Shaping a nanobody against an Rrf2 family regulator

The starting design is a 118-residue nanobody that sits against a bacterial Rrf2 family transcriptional regulator, using all three of its CDR loops and part of its framework. Every structure here is a computed model, and every outcome is a prediction rather than a measurement.

The target: MSNIIKISEAASMAIHAMVFLAGESGRIVPSREIATTLRSSEAHLSKVMQRLAKAGLVSSMRGPKGGFVLKRSAREISLLEVYEAIEGRLEETKCLLGQPICHGGRCIFGDLLKQVDQQTREYLSRNMLSDLVSVFEG

The starting nanobody: QVQLQESGGGLVQPGGSLRLSCAASGSTSRISLMGWYRQVPGKERELVATILSDGTPQFADSARGRFTISRGNAKNTVYLQMNNLKPEDTAVYYCWSETAGYDGPETWGQGTQVTVSS

Predicted structure:
Amino acid sequence: MSNIIKISEAASMAIHAMVFLAGESGRIVPSREIATTLRSSEAHLSKVMQRLAKAGLVSSMRGPKGGFVLKRSAREISLLEVYEAIEGRLEETKCLLGQPICHGGRCIFGDLLKQVDQQTREYLSRNMLSDLVSVFEG
Amino acid sequence: QVQLQESGGGLVQPGGSLRLSCAASGSTSRISLMGWYRQVPGKERELVATILSDGTPQFADSARGRFTISRGNAKNTVYLQMNNLKPEDTAVYYCWSETAGYDGPETWGQGTQVTVSS
């Protein structure tokens, strides 16, 4: 589903998984439990977690249950870093049509797209995983 | 290149305690995780505990409440304190580390035997 805010299903899952792992500090969390908590298939979760592991944010653990742990401190991982591990660098949206048809003076949306992108980047960069762990506490 | 050396294994009675040590040498500044796995003959290695560079521990369910993991002053040594040991804790314990970054390579120690038997 396409939105002005550029957070895909995969990026959203990655962010939620990382915050969940940060809140479960002190234990190794099996992949099945993460998938159940996020209401996602294990197959889809596995793909997302693989990208996070490649980015050096989590480590996949050996053993009968498998599982994941954080590879860096939850205090040092921003939501932006998790987003960019999935989507690549967050960049400003120039035009929703892909190729501008405007005459170069004013966009129909004014500064809306720029403001949304700026606020999105600011929010994601200011929030560390450790700041958000209470979300899953209830 | 990272090299890991374990020590502290041995024979202990049920309910007893052991402290395993792992000293890392070589290119240790890149280590992001250190920890301990164990292996019972005929089974796959299983994770026991890890510790982040900031000292944050993470435990397998089997280790929670009985084991603690810590770093030494220089952060190149990791300790596993094992309390209230049970016969099912009998295994070869391997120190393990993983370096930061993409596909950060892992390193294994030689292993140290822990035997819990009356």
């Amino acid at each position: 589903m396409s939105n002005i805010i550029k957070i895909s299903e995969a990026a959203s899952m990655a962010i939620h998984a990382m915050v969940f792992l940060a809140g479960e500090s002190g234990r190794i969390v099996p992949s099945r439990e993460i998938a159940t908590t996020l209401r996602s298939s294990e197959a889809h979760l596995s793909k997302v977690m693989q990208r996070l592991a490649k980015a050096g944010l989590v480590s996949s653990m050996r053993g009968p249950k498998g599982g994941f742990v954080l590879k860096r401190s939850a205090r040092e991982i921003s939501l932006l870093e998790v987003y960019e591990a999935i989507e690549g660098r967050l960049e400003e949206t120039k035009c929703l049509l892909g190729q501008p048809i405007c005459h170069g003076g004013r966009c129909i949306f004014g500064d809306l797209l720029k403001q949304v992108d700026q606020q999105t980047r600011e929010y994601l960069s200011r929030n560390m995983l450790s700041d958000l762990v209470s979300v899953f506490e209830g | 290149q990272v090299q890991l050396q374990e020590s502290g294994g041995g024979l202990v009675q049920p309910g007893g305690s052991l402290r395993l040590s792992c000293a890392a040498s070589g290119s240790t500044s890149r280590i992001s995780l250190m920890g301990w796995y164990r292996q019972v003959p005929g089974k796959e290695r299983e994770l026991v505990a890890t510790i982040l560079s900031d000292g944050t521990p993470q435990f397998a369910d089997s280790a929670r409440g009985r084991f603690t993991i810590s770093r030494g002053n220089a952060k190149n040594t990791v300790y596993l304190q094992m309390n209230n040991l049970k016969p099912e804790d009998t295994a070869v314990y391997y120190c393990w580390s993983e370096t930061a970054g993409y596909d950060g390579p892992e390193t294994w120690g030689q292993g140290t035997q822990v035997t819990v038997s009356s």

Numbering runs sequentially along each chain, without an antibody scheme. Binder Ser32, Leu33, Leu52, Glu98 and Thr99 gather around target Lys71, while binder Tyr37, Glu106 and Trp108 meet target Arg62. The backbone of binder Phe59 hydrogen-bonds to those of target Gly26 and Ile28. Each candidate is made from, and compared with, the best design so far, which we call the baseline.

Binder Ser32 in CDR1 rests against target Lys71, while Glu98 in CDR3 forms a salt bridge with that lysine and a hydrogen bond to target Ser59. What is your call on Ser32→Ala with Glu98→Phe: keep, cut, or indifferent? Cut; predicted binding is far worse, and no reliable pose emerges. Phenylalanine can make neither polar bond, a likely cause, though this pair alone cannot separate the substitutions.

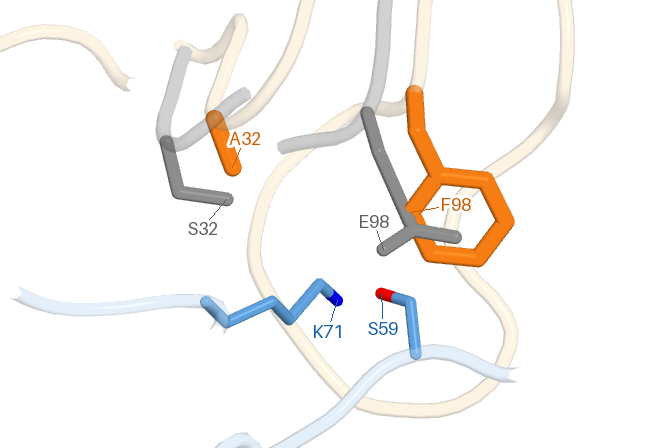
Ser32→Ala and Glu98→Phe beside target Ser59 and Lys71, with old side chains gray, new ones orange and target residues blue. Throughout, dashed lines are the polar contacts of just the one model drawn; a bond that most other predictions lack is treated as absent in the text.

If Ser32→Ala, at that same contact with target Lys71, were the only difference, would binding remain the same? No, it is predicted to increase, and this becomes the baseline. Alanine still touches the lysine, and may suit its hydrocarbon stem better than a hydroxyl does. This also points to Glu98→Phe as the earlier problem.

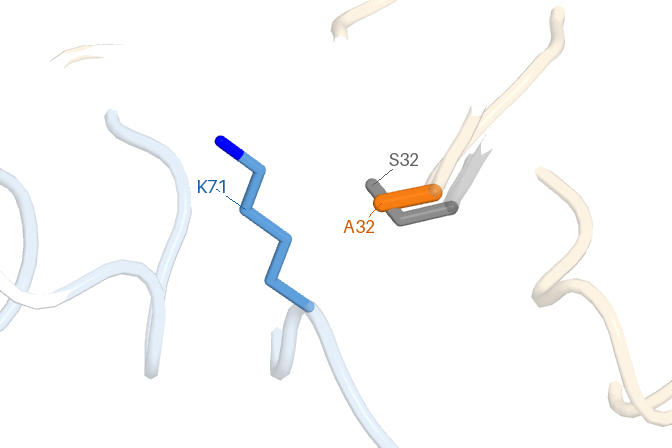
Ser32→Ala beside target Lys71.

Binder Phe59 bonds through its backbone to target Gly26 and Ile28, while binder Ala100 and Gly101 only graze the region around target Lys71. Would Phe59→Arg, Ala100→Trp and Gly101→Tyr be worth keeping? Not especially; predicted binding hardly changes, so the baseline stays. Arginine preserves the backbone bonds, tryptophan reaches target Arg72, and tyrosine skims the lysine. Losses elsewhere, including binder Tyr37's contact with target Arg62, may offset the gains.

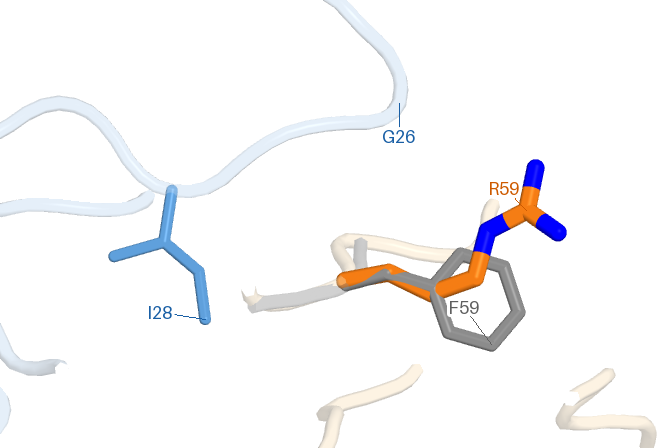
Phe59→Arg with target Gly26 and Ile28.

Binder Leu33 lies against target Lys71, Gly101 brushes the surface nearby, and Glu106 pairs with target Arg62. How does a candidate with Leu33→Gly, Gly101→Ala and Glu106→Tyr compare? It is predicted to underperform the baseline badly, with no dependable placement. Removing both a hydrophobic contact and a salt bridge plausibly explains this, but we cannot divide the blame.

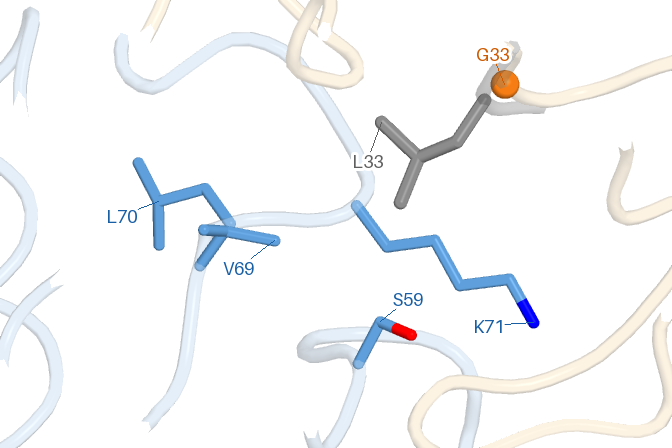
Leu33→Gly with target Ser59, Val69, Leu70 and Lys71.

Binder Asp54 bonds to target Ser73 and Arg75, binder Trp96 lightly meets target Ser59 and Met61, and binder Thr50 has no steady partner. Do we keep, cut or shrug at Thr50→Met, Asp54→Ser and Trp96→Asp? Cut; modelled binding worsens greatly and the pose is uncertain. Serine gives up a salt bridge, and replacing a large aromatic ring with a charge may disturb the nanobody's own packing.

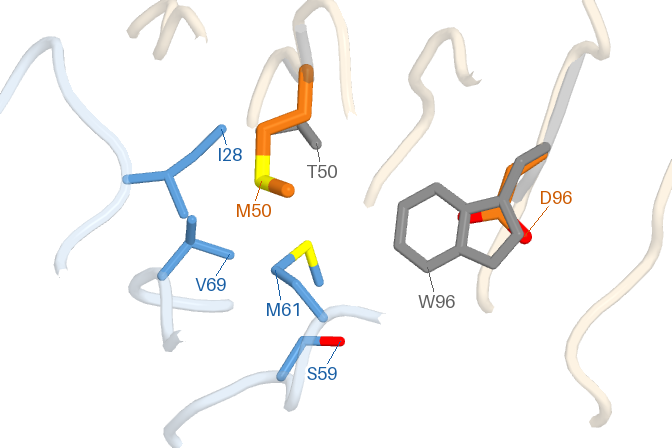
Thr50→Met and Trp96→Asp with target Ile28, Ser59, Met61 and Val69.

Binder Pro57 grazes target Gly26, Tyr102 leans on target Ala55, and binder Pro105 makes no lasting contact. Would binding stay the same with Pro57→Ala, Tyr102→Pro and Pro105→Val? No, it is predicted to rise, and all three enter the baseline. The new side chains touch little, but binder Gly101 gains a backbone hydrogen bond to target Lys71, while binder Gln58 and Asp103 each lose a hydrogen bond. Relocating prolines, which restrict the backbone, may let CDR3 settle more favorably.

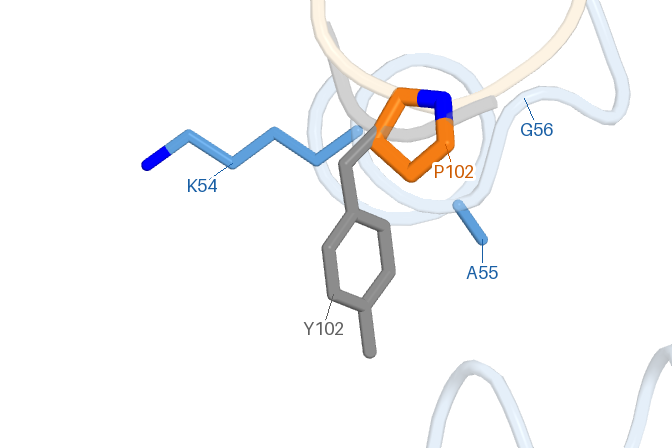
Tyr102→Pro beside target Lys54, Ala55 and Gly56.

Binder Gly55 has no regular contact, Gln58 lies against target Arg27 and Val69, and Glu98 still holds target Ser59 and Lys71. Are Gly55→Asp, Gln58→Tyr and Glu98→Phe worth adopting? No, computed binding declines steeply, leaving no trustworthy pose. Suspicion falls again on phenylalanine displacing the acid, although the other substitutions could contribute.

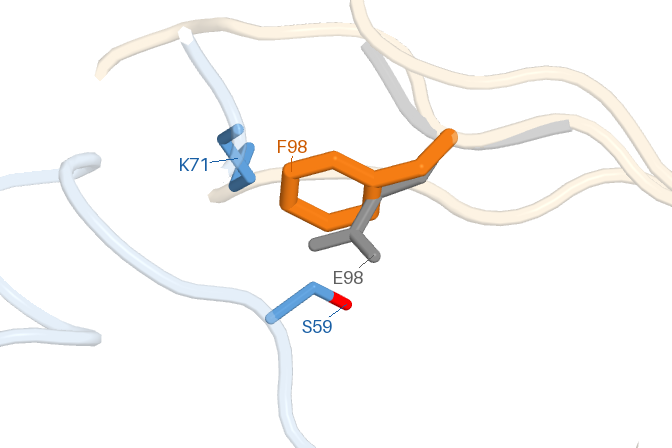
Glu98→Phe with target Ser59 and Lys71.

Take the same binder Gln58 and Glu98, along with Met34, which has no steady hold on the target. How do you rate Met34→Ile, Gln58→Leu and Glu98→Asp? This candidate is predicted to outperform the baseline, and replaces it. Leucine covers target Gly26 as well as Arg27 and Val69, aspartate retains both polar bonds, and isoleucine stays out of the interface. A nonpolar side chain probably suits the patch around the valine, though no substitution is isolated here.

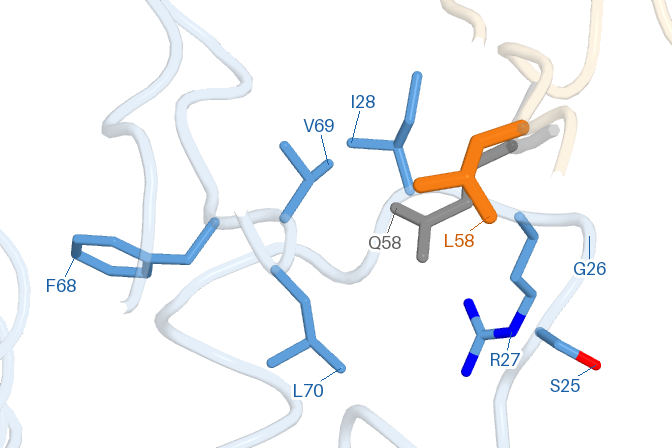
Gln58→Leu among target residues including Gly26, Arg27 and Val69.

Binder Gly104 makes only glancing contact with target Lys71. Your call on Gly104→Tyr: keep, cut, or indifferent? Cut; predicted binding worsens. The tyrosine merely brushes target Ser59, so it may cost the loop glycine's flexibility while offering little in return.

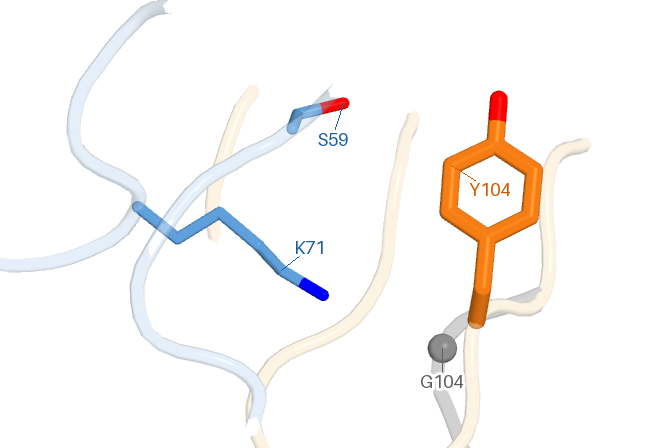
Gly104→Tyr near target Ser59 and Lys71.

Binder Leu33 now presses against both target Val69 and Lys71. If Leu33→Ser were the only difference, would binding hold steady? No, it is expected to fall sharply, and the model finds no convincing pose. Small, polar serine presumably cannot replace leucine's hydrophobic cover over the valine and the lysine's stem.

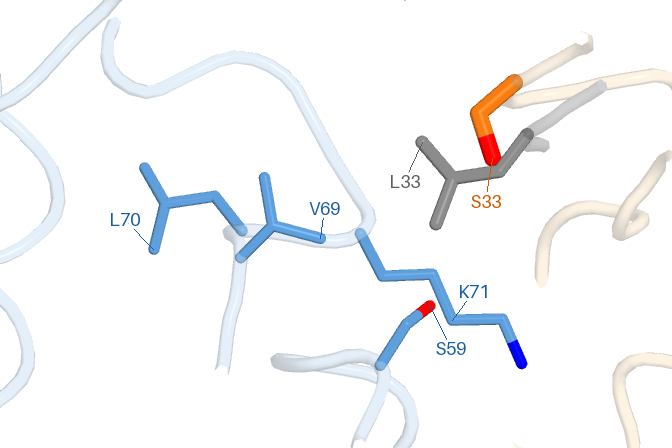
Leu33→Ser with target Ser59, Val69, Leu70 and Lys71.

Alongside that leucine, binder Asp98 engages target Ser59 and Lys71, and Glu106 pairs with target Arg62. Would Leu33→Arg, Asp98→Asn and Glu106→Asp earn a place? No, predicted binding drops far below the baseline, without a settled pose. Adding a positive charge near the lysine while neutralizing its partner is probably costly, and the shorter acid may reach the target arginine less well.

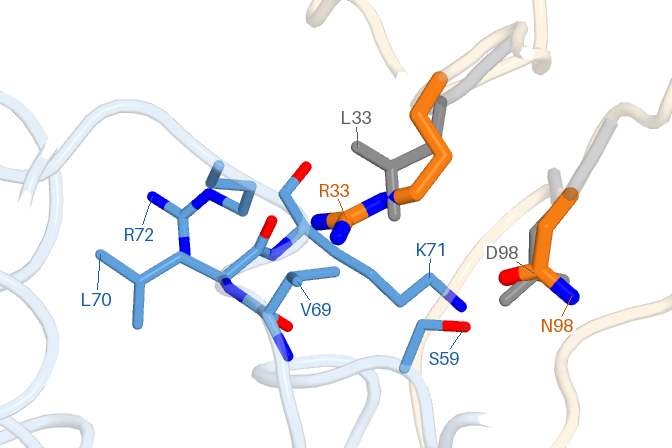
Leu33→Arg and Asp98→Asn with target Ser59 and Val69 through Arg72.

Binder Leu52 rests on target Lys71 and Arg72, Leu58 covers the patch at target Val69, and Gly101 offers its backbone to the lysine. How do Leu52→Thr, Leu58→Ile and Gly101→Glu affect the design? It underperforms the baseline in the prediction. Isoleucine keeps leucine's contacts, but threonine only skims target Leu70 and glutamate lacks the backbone bond. A looser grip around the lysine seems the likeliest reason.

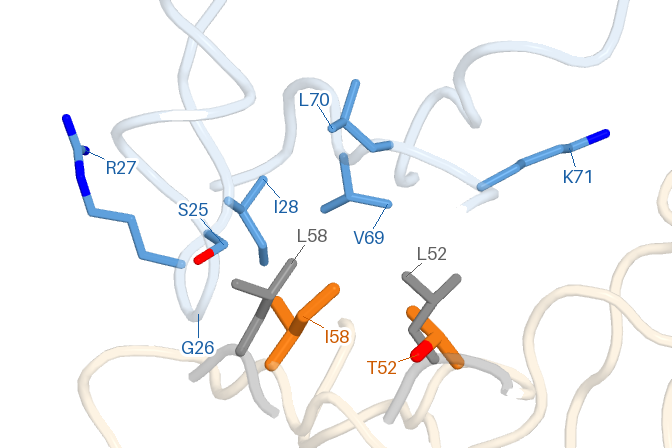
Leu52→Thr and Leu58→Ile with target Ser25 through Ile28 and Val69 through Lys71.

Now consider binder Gly101 alone, with its backbone bond to target Lys71. Is Gly101→His a keep, a cut, or a matter of indifference? A cut; modelled binding is much worse. Histidine just grazes target Ala55 and Gly56, the bond disappears, and binder Leu52 and Asp54 lose contacts along target Lys71 to Ser73. Tyrosine is tolerated here in an earlier combination, before that bond forms, so the preference for glycine may belong to the present loop shape.

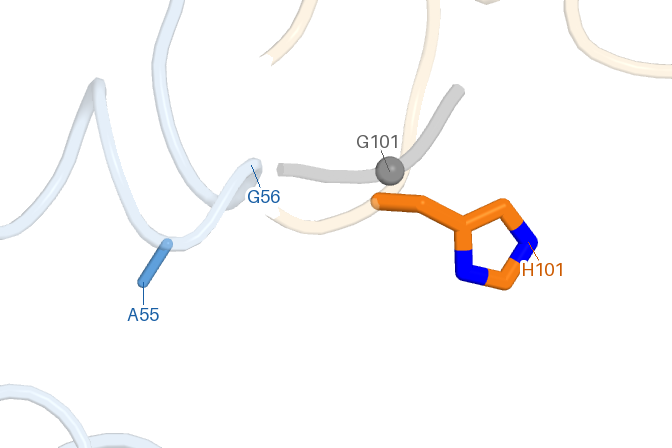
Gly101→His beside target Ala55 and Gly56.

Binder Leu58 lies over target Gly26, Arg27 and Val69, binder Asp98 holds target Ser59 and Lys71, and binder Glu106 pairs with target Arg62. Would Leu58→Asn, Asp98→Asn and Glu106→Phe leave binding unchanged? No, a large decrease is predicted, with no clear placement on the target. Giving up both salt bridges and making a hydrophobic contact polar could each contribute.

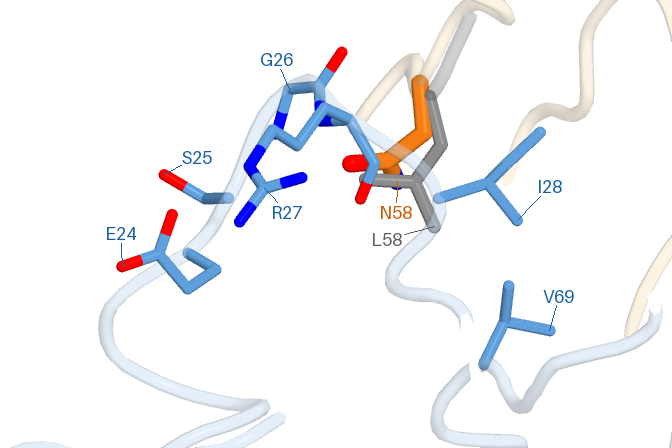
Leu58→Asn with target Glu24 through Ile28 and Val69.

Binder Asp54 hydrogen-bonds to target Ser73 and forms a salt bridge with target Arg75. Would Asp54→Val be worth keeping? No, predicted binding declines greatly. The nanobody takes a different pose, with valine touching target Glu84 and bonding to it through the backbone. The aspartate's polar contacts, which valine's side chain cannot make, probably help fix the original orientation.

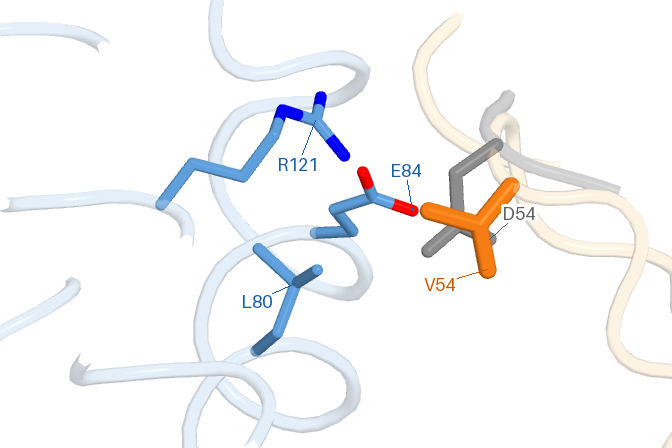
Asp54→Val near target Leu80, Glu84 and Arg121, with the old binder laid onto the new pose.

Binder Gly55 still has no steady partner, and binder Pro102 rests on target Ala55. How would you judge Gly55→Asp with Pro102→Ala? This candidate is predicted to outperform the baseline, and both substitutions are kept. Alanine maintains proline's contact and aspartate finds no lasting one, so the contacts do not explain the gain. Added negative charge may complement this positively charged surface, or losing the proline may relax CDR3.

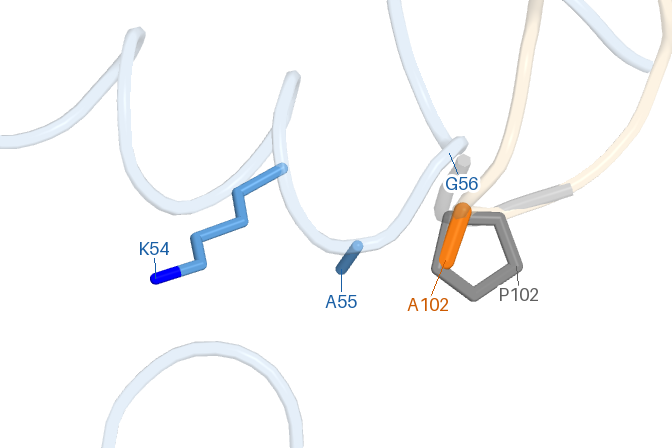
Pro102→Ala beside target Lys54, Ala55 and Gly56.

That last candidate is the best overall, with a confidently modelled interface and far better predicted binding than the start. It carries Ser32→Ala, Met34→Ile, Gly55→Asp, Pro57→Ala, Gln58→Leu, Glu98→Asp, Tyr102→Ala and Pro105→Val.

The final nanobody: QVQLQESGGGLVQPGGSLRLSCAASGSTSRIALIGWYRQVPGKERELVATILSDDTALFADSARGRFTISRGNAKNTVYLQMNNLKPEDTAVYYCWSDTAGADGVETWGQGTQVTVSS

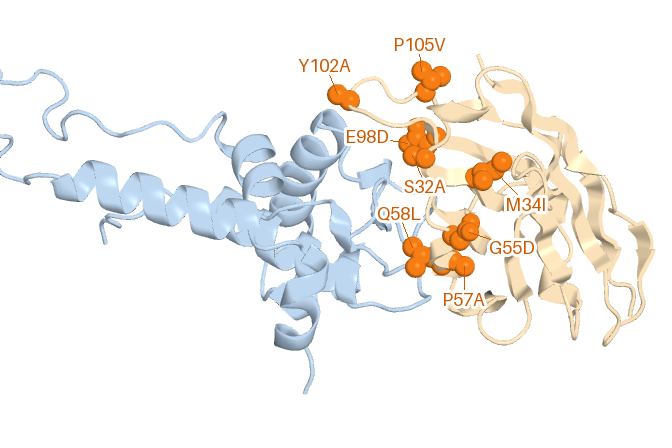
The whole final complex, with the target pale blue, the binder pale orange and side chains that differ from the start as orange spheres.

So what does this target want from a binder? The predictions favor a close enclosure of target Lys71: an acid at binder position 98 to meet its charge and bond to target Ser59, alanine at 32 and leucines at 33 and 52 to lie against it, and backbone hydrogen bonds from binder Thr99 and Gly101. Around that center, they favor aspartate at binder position 54 facing target Ser73 and, on evidence from combined substitutions, leucine at 58 over target Val69 and a small residue at 102. Every improved design also retains binder Glu106, the partner of target Arg62, though it is never changed alone. Binder position 59 works through its backbone and appears more forgiving.

The predictions argue against removing the acids at binder positions 54 and 98, making 33 small or polar, and putting bulky rings in place of the glycines at 101 and 104 in the reshaped CDR3. On this surface rich in lysine and arginine, they favor acids that meet the charges, with compact nonpolar side chains fitted alongside.